Substitutions in a minibinder directed at an acylphosphatase-like domain

The target was an acylphosphatase-like domain-containing protein from a marine sediment metagenome, and the sequence used may represent a single domain of it. The binding site comprised one face of a helix, the adjacent loops and a strand near the C terminus. No assay was performed, and all structures and effects on binding were predicted by a model.

Target sequence: MVDKYVHIKVKGYVHGVGFRFYAIRYADKLNINGTVRNKYDGSVEIYAEGKEEDINKFIEVIRTGPRSAVIKEVIIDEYKKSRDYNTFDIIF

Starting minibinder, 92 residues: SEEERELRIEALKKQEELEKLFDKRYRRMRERLKRKGLSKEALKKERKKYYEAFDVFFELFDEPNFEELIELLDKQIKIIREEIRRDEEEDE

Backbone model:
């Protein structure tokens, strides 16, 4: 049952390090729907929807990141209305 | 050391190149599935191949030997470039 919706912005050296595929890996494991995107400002943007327990685990996974990433800041904002994602995927 | 820093920079550049090559192949896979009527199960199955390929790189960054990492990255880059070349030849 999907009951938590978060927007995540990851700042640091996070492009070119496999971050988007890392996010897909854990979204698949945790049954998270949403999107991941590289932004022109160098950040990674994630929309994630899922069960609250699983979203909390996903956030911790995102705070860790892949080993080649240097994460300087993770900004998390909960939103109220589901965007009705039915899969998790990279958008461009 | 300066030598270790130079090897780290080289490894990061190769990882960025590998990510771009995976992006190219991932976009083609997504477009093929969209033409066939994208299913959530089919997408998950196909993209598992991509993040399993990245698992090797996540584990290798537990190992501090950048020379071995560069060699493995070079191998993967050659493999993916050849696969892209073969795909382009088949499309012709």
């Amino acid at each position: 049952m999907v009951d938590k919706y978060v927007h995540i912005k990851v700042k640091g050296y996070v492009h070119g390090v496999g971050f988007r595929f890392y996010a897909i890996r854990y979204a698949d494991k945790l049954n998270i729907n949403g999107t991941v995107r590289n932004k022109y400002d160098g950040s990674v943007e994630i929309y994630a929807e899922g069960k609250e327990e699983d979203i909390n685990k996903f956030i911790e996974v995102i705070r860790t990141g892949p080993r080649s990433a240097v994460i300087k800041e993770v900004i998390i904002d909960e939103y109220k209305k589901s965007r009705d994602y039915n899969t998790f995927d990279i958008i461009f | 050391s300066e030598e270790e820093r130079e090897l780290r920079i080289e490894a990061l550049k190769k990882q960025e190149e590998l990510e771009k090559l995976f992006d190219k192949r991932y976009r083609r896979m997504r477009e093929r599935l969209k033409r066939k009527g994208l299913s959530k199960e089919a997408l998950k199955k196909e993209r598992k191949k991509y993040y399993e390929a990245f698992d090797v790189f996540f584990e290798l960054f537990d190992e501090p030997n950048f020379e071995e990492l560069i060699e493995l990255l070079d191998k993967q880059i050659k493999i993916i470039r050849e696969e892209i070349r073969r795909d382009e030849e088949e499309d012709e």

The target helix presented the nonpolar Phe21 and Ile24 among the charged Arg20, Arg25 and Asp28. Flanking it were the loops Gly16–Gly18 and Pro66–Ser68, and the strand Phe88–Ile90 followed by Phe92. The binder met this surface mainly through its first two helices. Each trial was made from and compared with the parent, meaning the best design up to that point, and its substitutions were carried forward only if the prediction improved.

Trial 1 combined Leu12→Lys and Glu19→Ala in helix 1 with Arg47→Glu in helix 2, and the predicted interaction lost strength against the parent. The variant could not be placed reliably on the target. In the parent, Leu12 only grazed the site, but Glu19 hydrogen-bonded to the target backbone at Gly16 and Gly18 and paired with target Arg20. Binder Arg47 formed salt bridges with target Asp28 and Asp89. Removing one carboxylate and pointing another at acidic residues could each have hurt, but the effects were not separated.

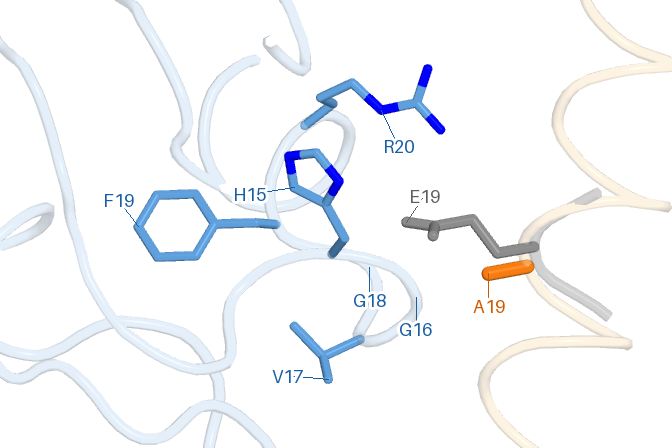
Glu19→Ala, overlaid on the parent's pose near target Gly16, Gly18 and Arg20, with the old side chain gray, the new one orange and target residues blue. Each close-up shows one of several predicted models, with close polar atoms joined by dashes; only those that persist from model to model count as bonds in the text.

Trial 2 introduced Phe58→His in helix 2, after which predicted affinity stood above that of the parent. The phenylalanine had rested against target Tyr22 and Pro66. Histidine kept the Pro66 contact, added one with Val17, and hydrogen-bonded to the Val17 backbone and to Ser68. A ring with polar nitrogens probably suited these loops better than a hydrocarbon ring. His58 was carried forward.

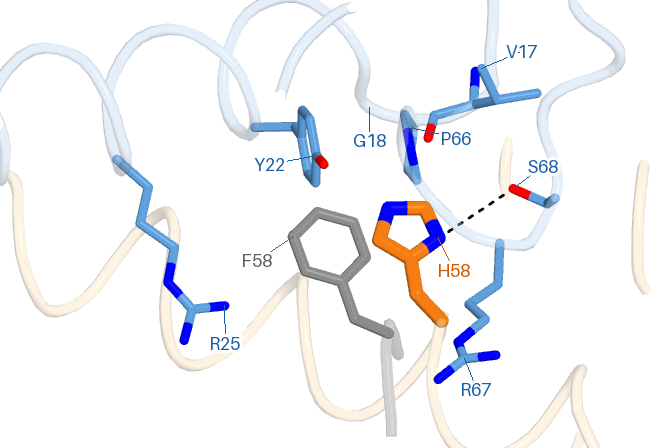
Phe58→His with target Val17, Tyr22, Pro66 and Ser68.

In trial 3, Asp23→Ala in helix 1 was predicted to be a large setback. The aspartate had formed a salt bridge with target Arg20 and touched Phe92, and without it no dependable bound arrangement emerged. This parent appeared to rely on those contacts to hold helix 1 in place.

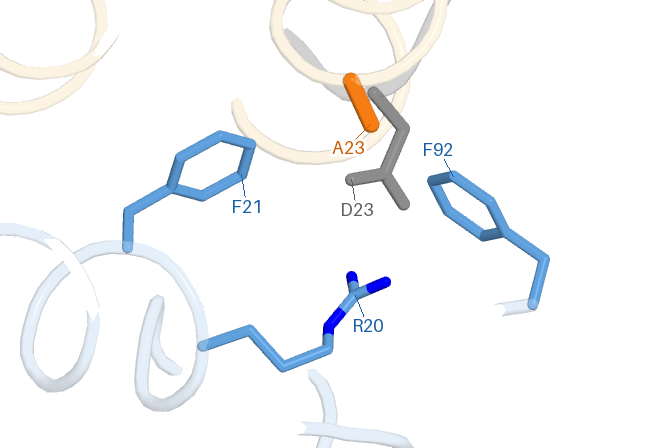
Asp23→Ala, overlaid on the parent's pose, with target Arg20, Phe21 and Phe92.

Trial 4 paired Asp23→Ala with Tyr51→Ala in helix 2, and the computed verdict was greatly reduced binding. Besides the Arg20 salt bridge, the variant gave up a ring that had covered target Phe21, Ile24 and Arg25, and its placement was again uncertain. Because Asp23→Ala alone had done similar damage, little could be inferred about position 51.

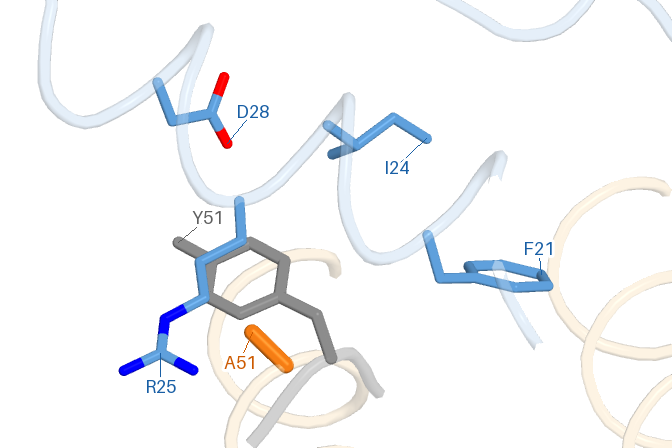
Tyr51→Ala, overlaid on the parent's pose, with target Phe21, Ile24, Arg25 and Asp28.

Trial 5 made Glu19→Asp and Phe22→Tyr in helix 1, which, per the model, probably boosted affinity. The shorter Asp19 still touched target Gly16, bonded to the Gly18 backbone and paired with Arg20, although the hydrogen bond to Gly16 was absent. Binder Tyr22 lay against target Phe21 as the phenylalanine had. The contacts did not explain the gain or assign it to either substitution, and both were retained.

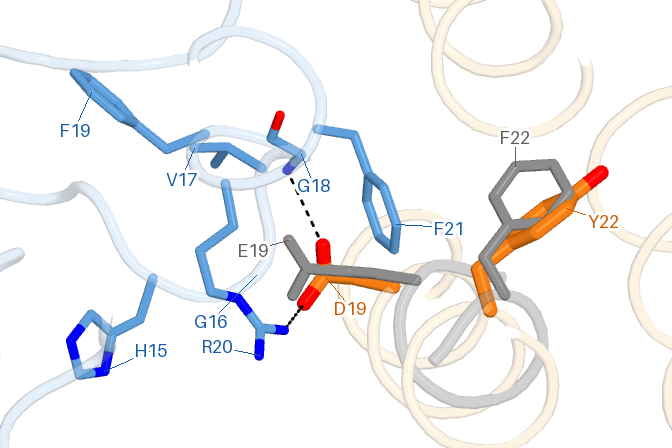
Glu19→Asp and Phe22→Tyr with target Gly16, Gly18, Arg20 and Phe21.

In trial 6, Asp23→Ala with Lys48→Arg in helix 2 made the modelled interaction much weaker relative to the parent. No convincing complex was obtained. Binder Lys48 had lacked any consistent contact, so losing the pairing of Asp23 with target Arg20 was the likelier cause, as in trial 3.

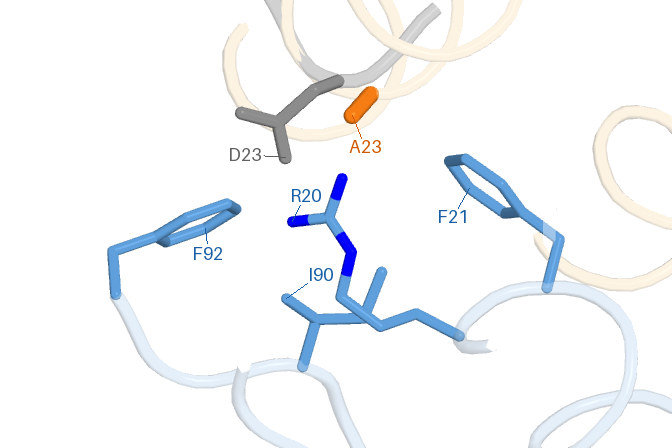
Asp23→Ala, overlaid on the parent's pose, with target Arg20, Phe21, Ile90 and Phe92.

Trial 7 tested Tyr26→Phe in helix 1, and the predicted interaction lost much of its strength. The tyrosine had nestled among target Phe21, Ile24, Asp89 and Ile90 and hydrogen-bonded to Asp89. Phenylalanine lacks only the hydroxyl, yet the variant had no well-defined position on the target, suggesting that this bond helped to seat the ring.

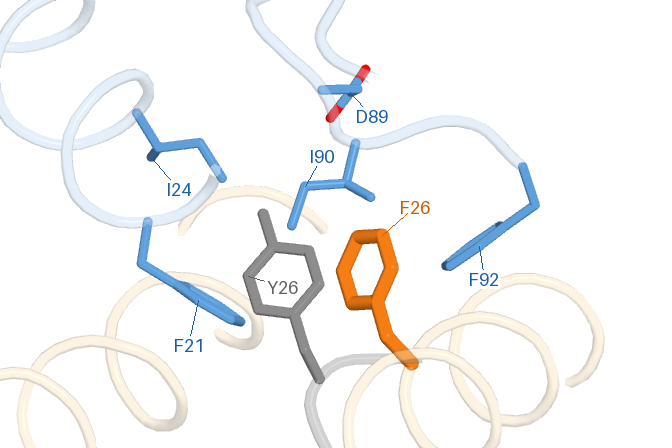
Tyr26→Phe with target Phe21, Ile24, Asp89 and Ile90.

In trial 8, computed affinity after Arg47→Ala stood below that of the parent. The arginine had lain along target Ile24, paired with Asp28 and Asp89, and bonded to the Phe88 backbone, thereby spanning the target's helix and strand. Alanine scarcely reached Ile24, and binder Tyr26 also lost its packing against Ile24 and Asp89. Both length and positive charge seemed useful at this acidic patch.

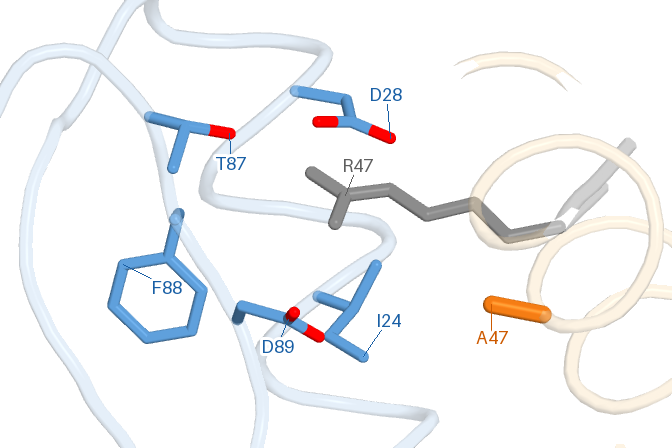
Arg47→Ala with target Ile24, Asp28, Phe88 and Asp89.

Trial 9 combined Gln15→Leu and Arg27→Lys in helix 1 with Tyr51→Ala, and the model rated the set a likely improvement. Position 15 exchanged a hydrogen bond to target Ser68 for nonpolar contact with Val17, while Lys27 preserved the contact with target Phe92. Ala51 still touched target Ile24 and Arg25 but no longer Phe21. Elsewhere, binder Tyr26 left Phe21, reached Phe92 and bonded to the Ile90 backbone, and binder Arg47 gained a hydrogen bond to target Thr87. The leucine contact or a resettling around the smaller residue 51 may have helped, but neither was isolated. All three substitutions entered the parent.

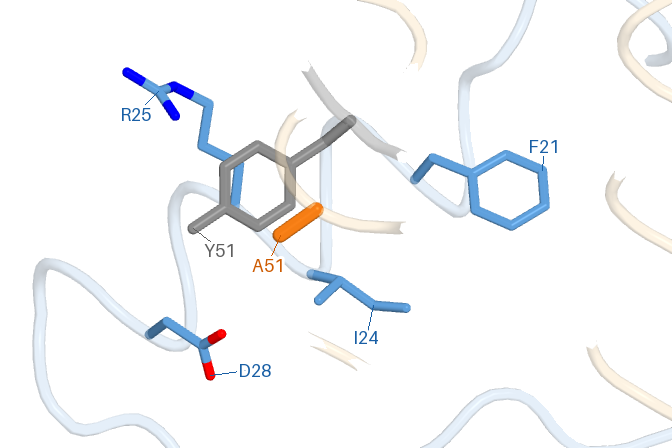
Tyr51→Ala with target Phe21, Ile24, Arg25 and Asp28.

Trial 10 made Arg47→Met, Ala51→Tyr and Asp62→Glu along helix 2, and the model's verdict was sharply reduced binding. The variant found no reliable docking position. Methionine could not reproduce the arginine's salt bridge to target Asp28, tyrosine restored bulk beside Ile24 and Arg25, and glutamate lengthened the side chain that had paired with target Arg67. Trial 8 made the arginine a plausible contributor, without excluding the others.

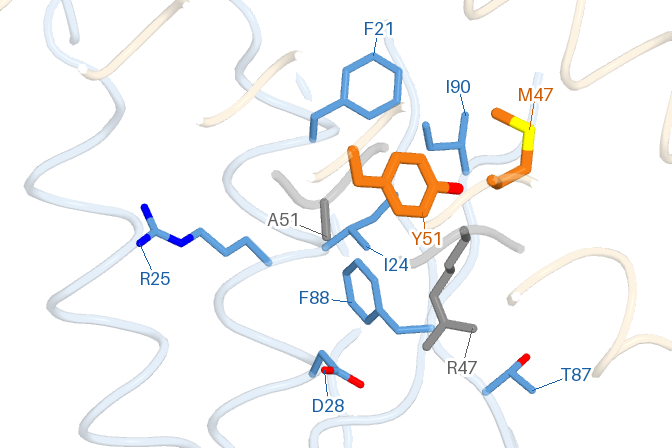
Arg47→Met and Ala51→Tyr with target Phe21, Ile24, Arg25, Asp28 and Phe88.

Trial 11 joined Arg47→Val to Asp55→Leu, also in helix 2, and per the model this probably lowered affinity by a wide margin. Valine kept only the contact with target Ile24. Leucine lay against target Tyr22 and Arg25 but forfeited the salt bridge to Arg25. Binder Tyr26 also lost its hydrogen bond to target Asp89. The added nonpolar contact, and a new pairing of binder Lys48 with target Asp28, apparently could not replace these polar interactions.

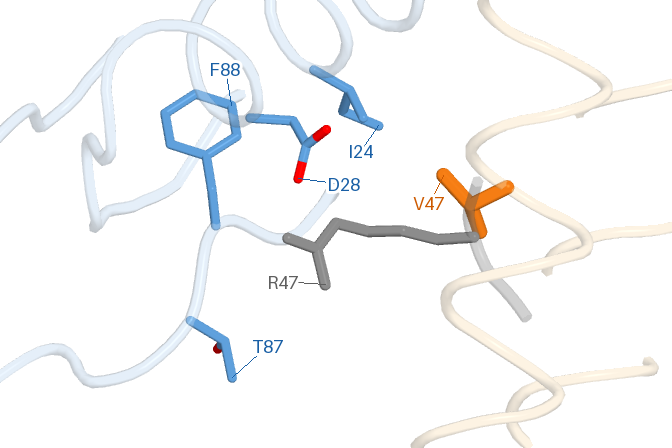
Arg47→Val with target Ile24, Asp28, Thr87 and Phe88.

In trial 12, Asp23→Ala with Glu59→Lys in helix 2 made the predicted interaction stronger relative to the parent. Ala23 gave up the salt bridge and only brushed target Arg20, Phe21 and Phe92, while Lys59 hardly met target Arg67. Binder Arg30 bonded to the Ile90 backbone in place of Tyr26, Arg47 regained its salt bridge to target Asp89, and Ala51 reached target Phe21.

The contrast with trials 3, 4 and 6 indicated that the need for Asp23 depended on the surrounding sequence. The substitutions from trial 9 may have made it dispensable, or the charge reversal at position 59 may have compensated; the contacts did not settle this. Ala23 and Lys59 were both carried forward.

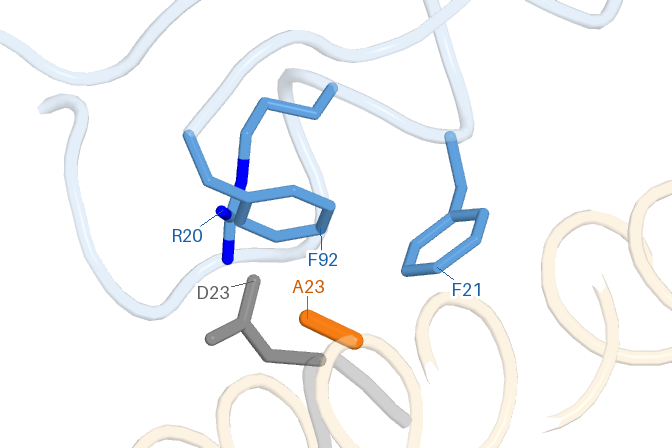
Asp23→Ala with target Arg20, Phe21 and Phe92.

Trial 13 introduced Asp55→Glu, and the modelled interaction gained strength over the parent. Glutamate kept the salt bridge with target Arg25 and also packed along its side chain, while binder Glu52 formed a further salt bridge to the same arginine. The extra methylene probably allowed a closer fit without sacrificing charge. Glu55 was retained.

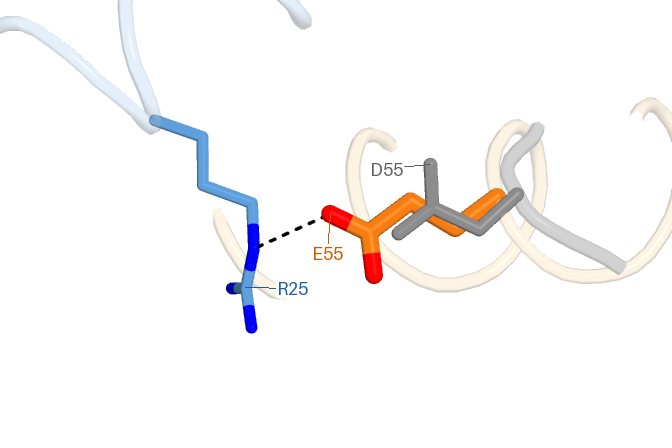
Asp55→Glu with target Arg25.

Trial 14 combined Tyr26→Phe with Arg81→Lys in helix 3, after which predicted affinity stood far below that of the parent. Phe26 touched only target Ile90, having lost the hydrogen bond to Asp89 and the packing against Phe21 and Asp89. Neither residue at binder position 81 engaged the target consistently, which pointed to the missing hydroxyl.

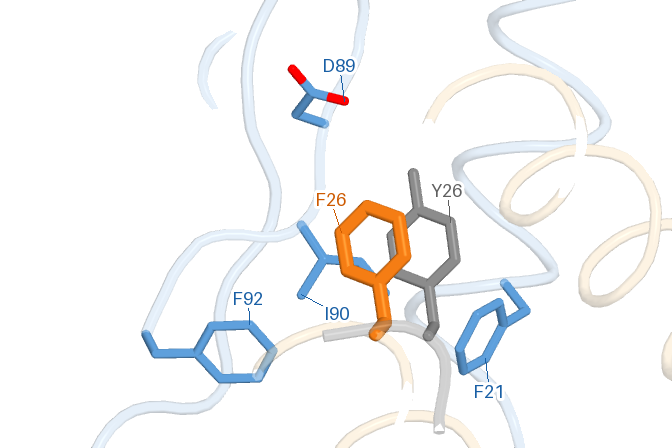
Tyr26→Phe with target Phe21, Asp89, Ile90 and Phe92.

In trial 15, Leu43→Val in helix 2 was predicted to be roughly neutral. Neither side chain made a lasting contact with the target, and the loss of packing between binder Arg30 and target Phe92 carried no evident cost. The parent was kept.

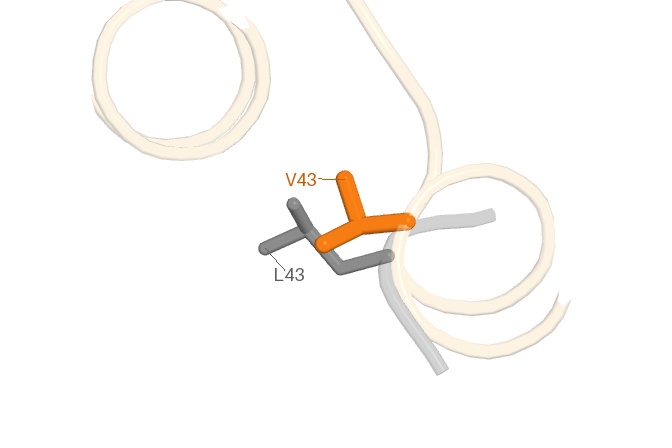
Leu43→Val, with no target residue close enough to be drawn.

Trial 16 made Tyr26→Phe alone, and the computed verdict was much reduced binding. As in trial 14, the ring kept its contact with target Ile90 but lost Phe21 and Asp89. Arg81→Lys was therefore not needed for such a decline, and the preference for the hydroxyl seen in trial 7 had persisted in a different parent.

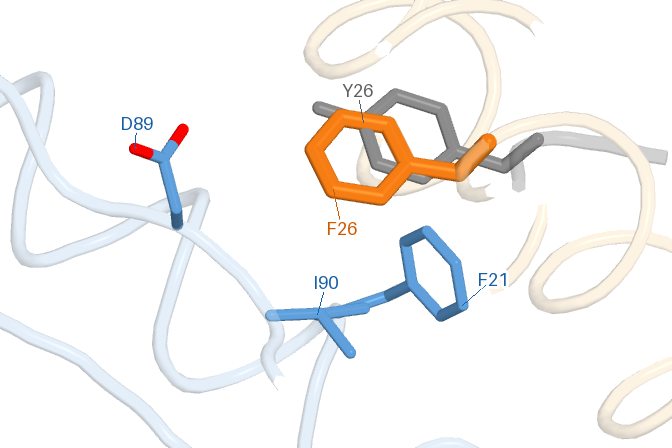
Tyr26→Phe with target Phe21, Asp89 and Ile90.

Trial 17 paired Glu16→Ala in helix 1 with Lys48→Arg, which, per the model, probably left affinity about the same. Ala16 preserved both the packing and the main-chain hydrogen bond with target Gly16, suggesting that the glutamate side chain added little. Binder Lys48 had only skimmed target Arg25, and Arg48 placed a like charge close to it without a clear penalty. Neither substitution was adopted.

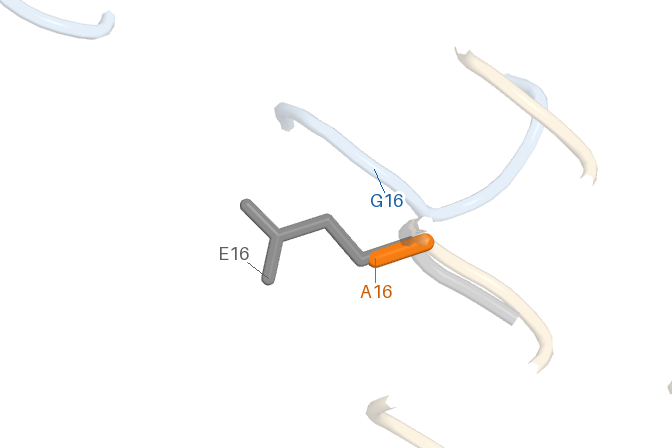
Glu16→Ala with target Gly16.

In trial 18, Tyr26→Phe with Arg47→Ile made the predicted interaction far weaker relative to the parent. Phe26 lay against target Phe21, Ile24, Asp89 and Ile90, and Ile47 against target Ile24 and Arg25. However, the polar bonds from these positions to Asp28, Asp89 and the Phe88 backbone were gone, and binder residues 16 and 19 lost hydrogen bonds to the Gly16–Gly18 loop. Packing alone again seemed insufficient.

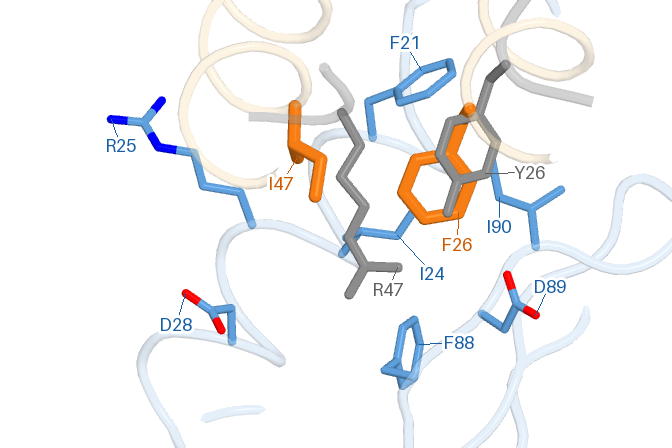
Tyr26→Phe and Arg47→Ile with target Phe21, Ile24, Asp28, Phe88 and Asp89.

The best design overall came from trial 13 and was predicted to bind far better than the starting minibinder, with a confidently modelled interface. It carried Gln15→Leu, Glu19→Asp, Phe22→Tyr, Asp23→Ala, Arg27→Lys, Tyr51→Ala, Asp55→Glu, Phe58→His and Glu59→Lys.

Final sequence: SEEERELRIEALKKLEELDKLYAKRYKRMRERLKRKGLSKEALKKERKKYAEAFEVFHKLFDEPNFEELIELLDKQIKIIREEIRRDEEEDE

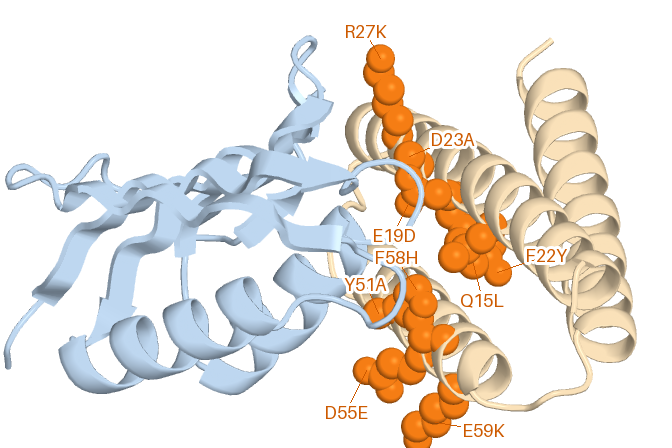
The final complex, with the target pale blue, the binder pale orange and side chains that differ from the start as orange spheres.

The predictions favored a binder that surrounded target Phe21 and Ile24 with well-matched polar groups. Binder position 26 called for tyrosine, whose hydroxyl reached target Asp89, and position 47 for arginine, which engaged Asp28, Asp89 and the Phe88 backbone, with binder Arg30 also holding the strand. Single substitutions supported histidine at 58, bonding to the target's loops, and glutamate at 55, opposite Arg25. Acids at 19 and 62 faced target Arg20 and Arg67, and binder Leu15, Tyr22, Tyr50, Ala51 and Phe54 covered target Val17 and Phe21, although none of these was tested alone. Positions 16, 43 and 48 tolerated the changes tried. The predictions argued against removing the hydroxyl at 26, against nonpolar or acidic residues at 47, and against assuming that alanine at 23, accepted in only one sequence context, would transfer to another.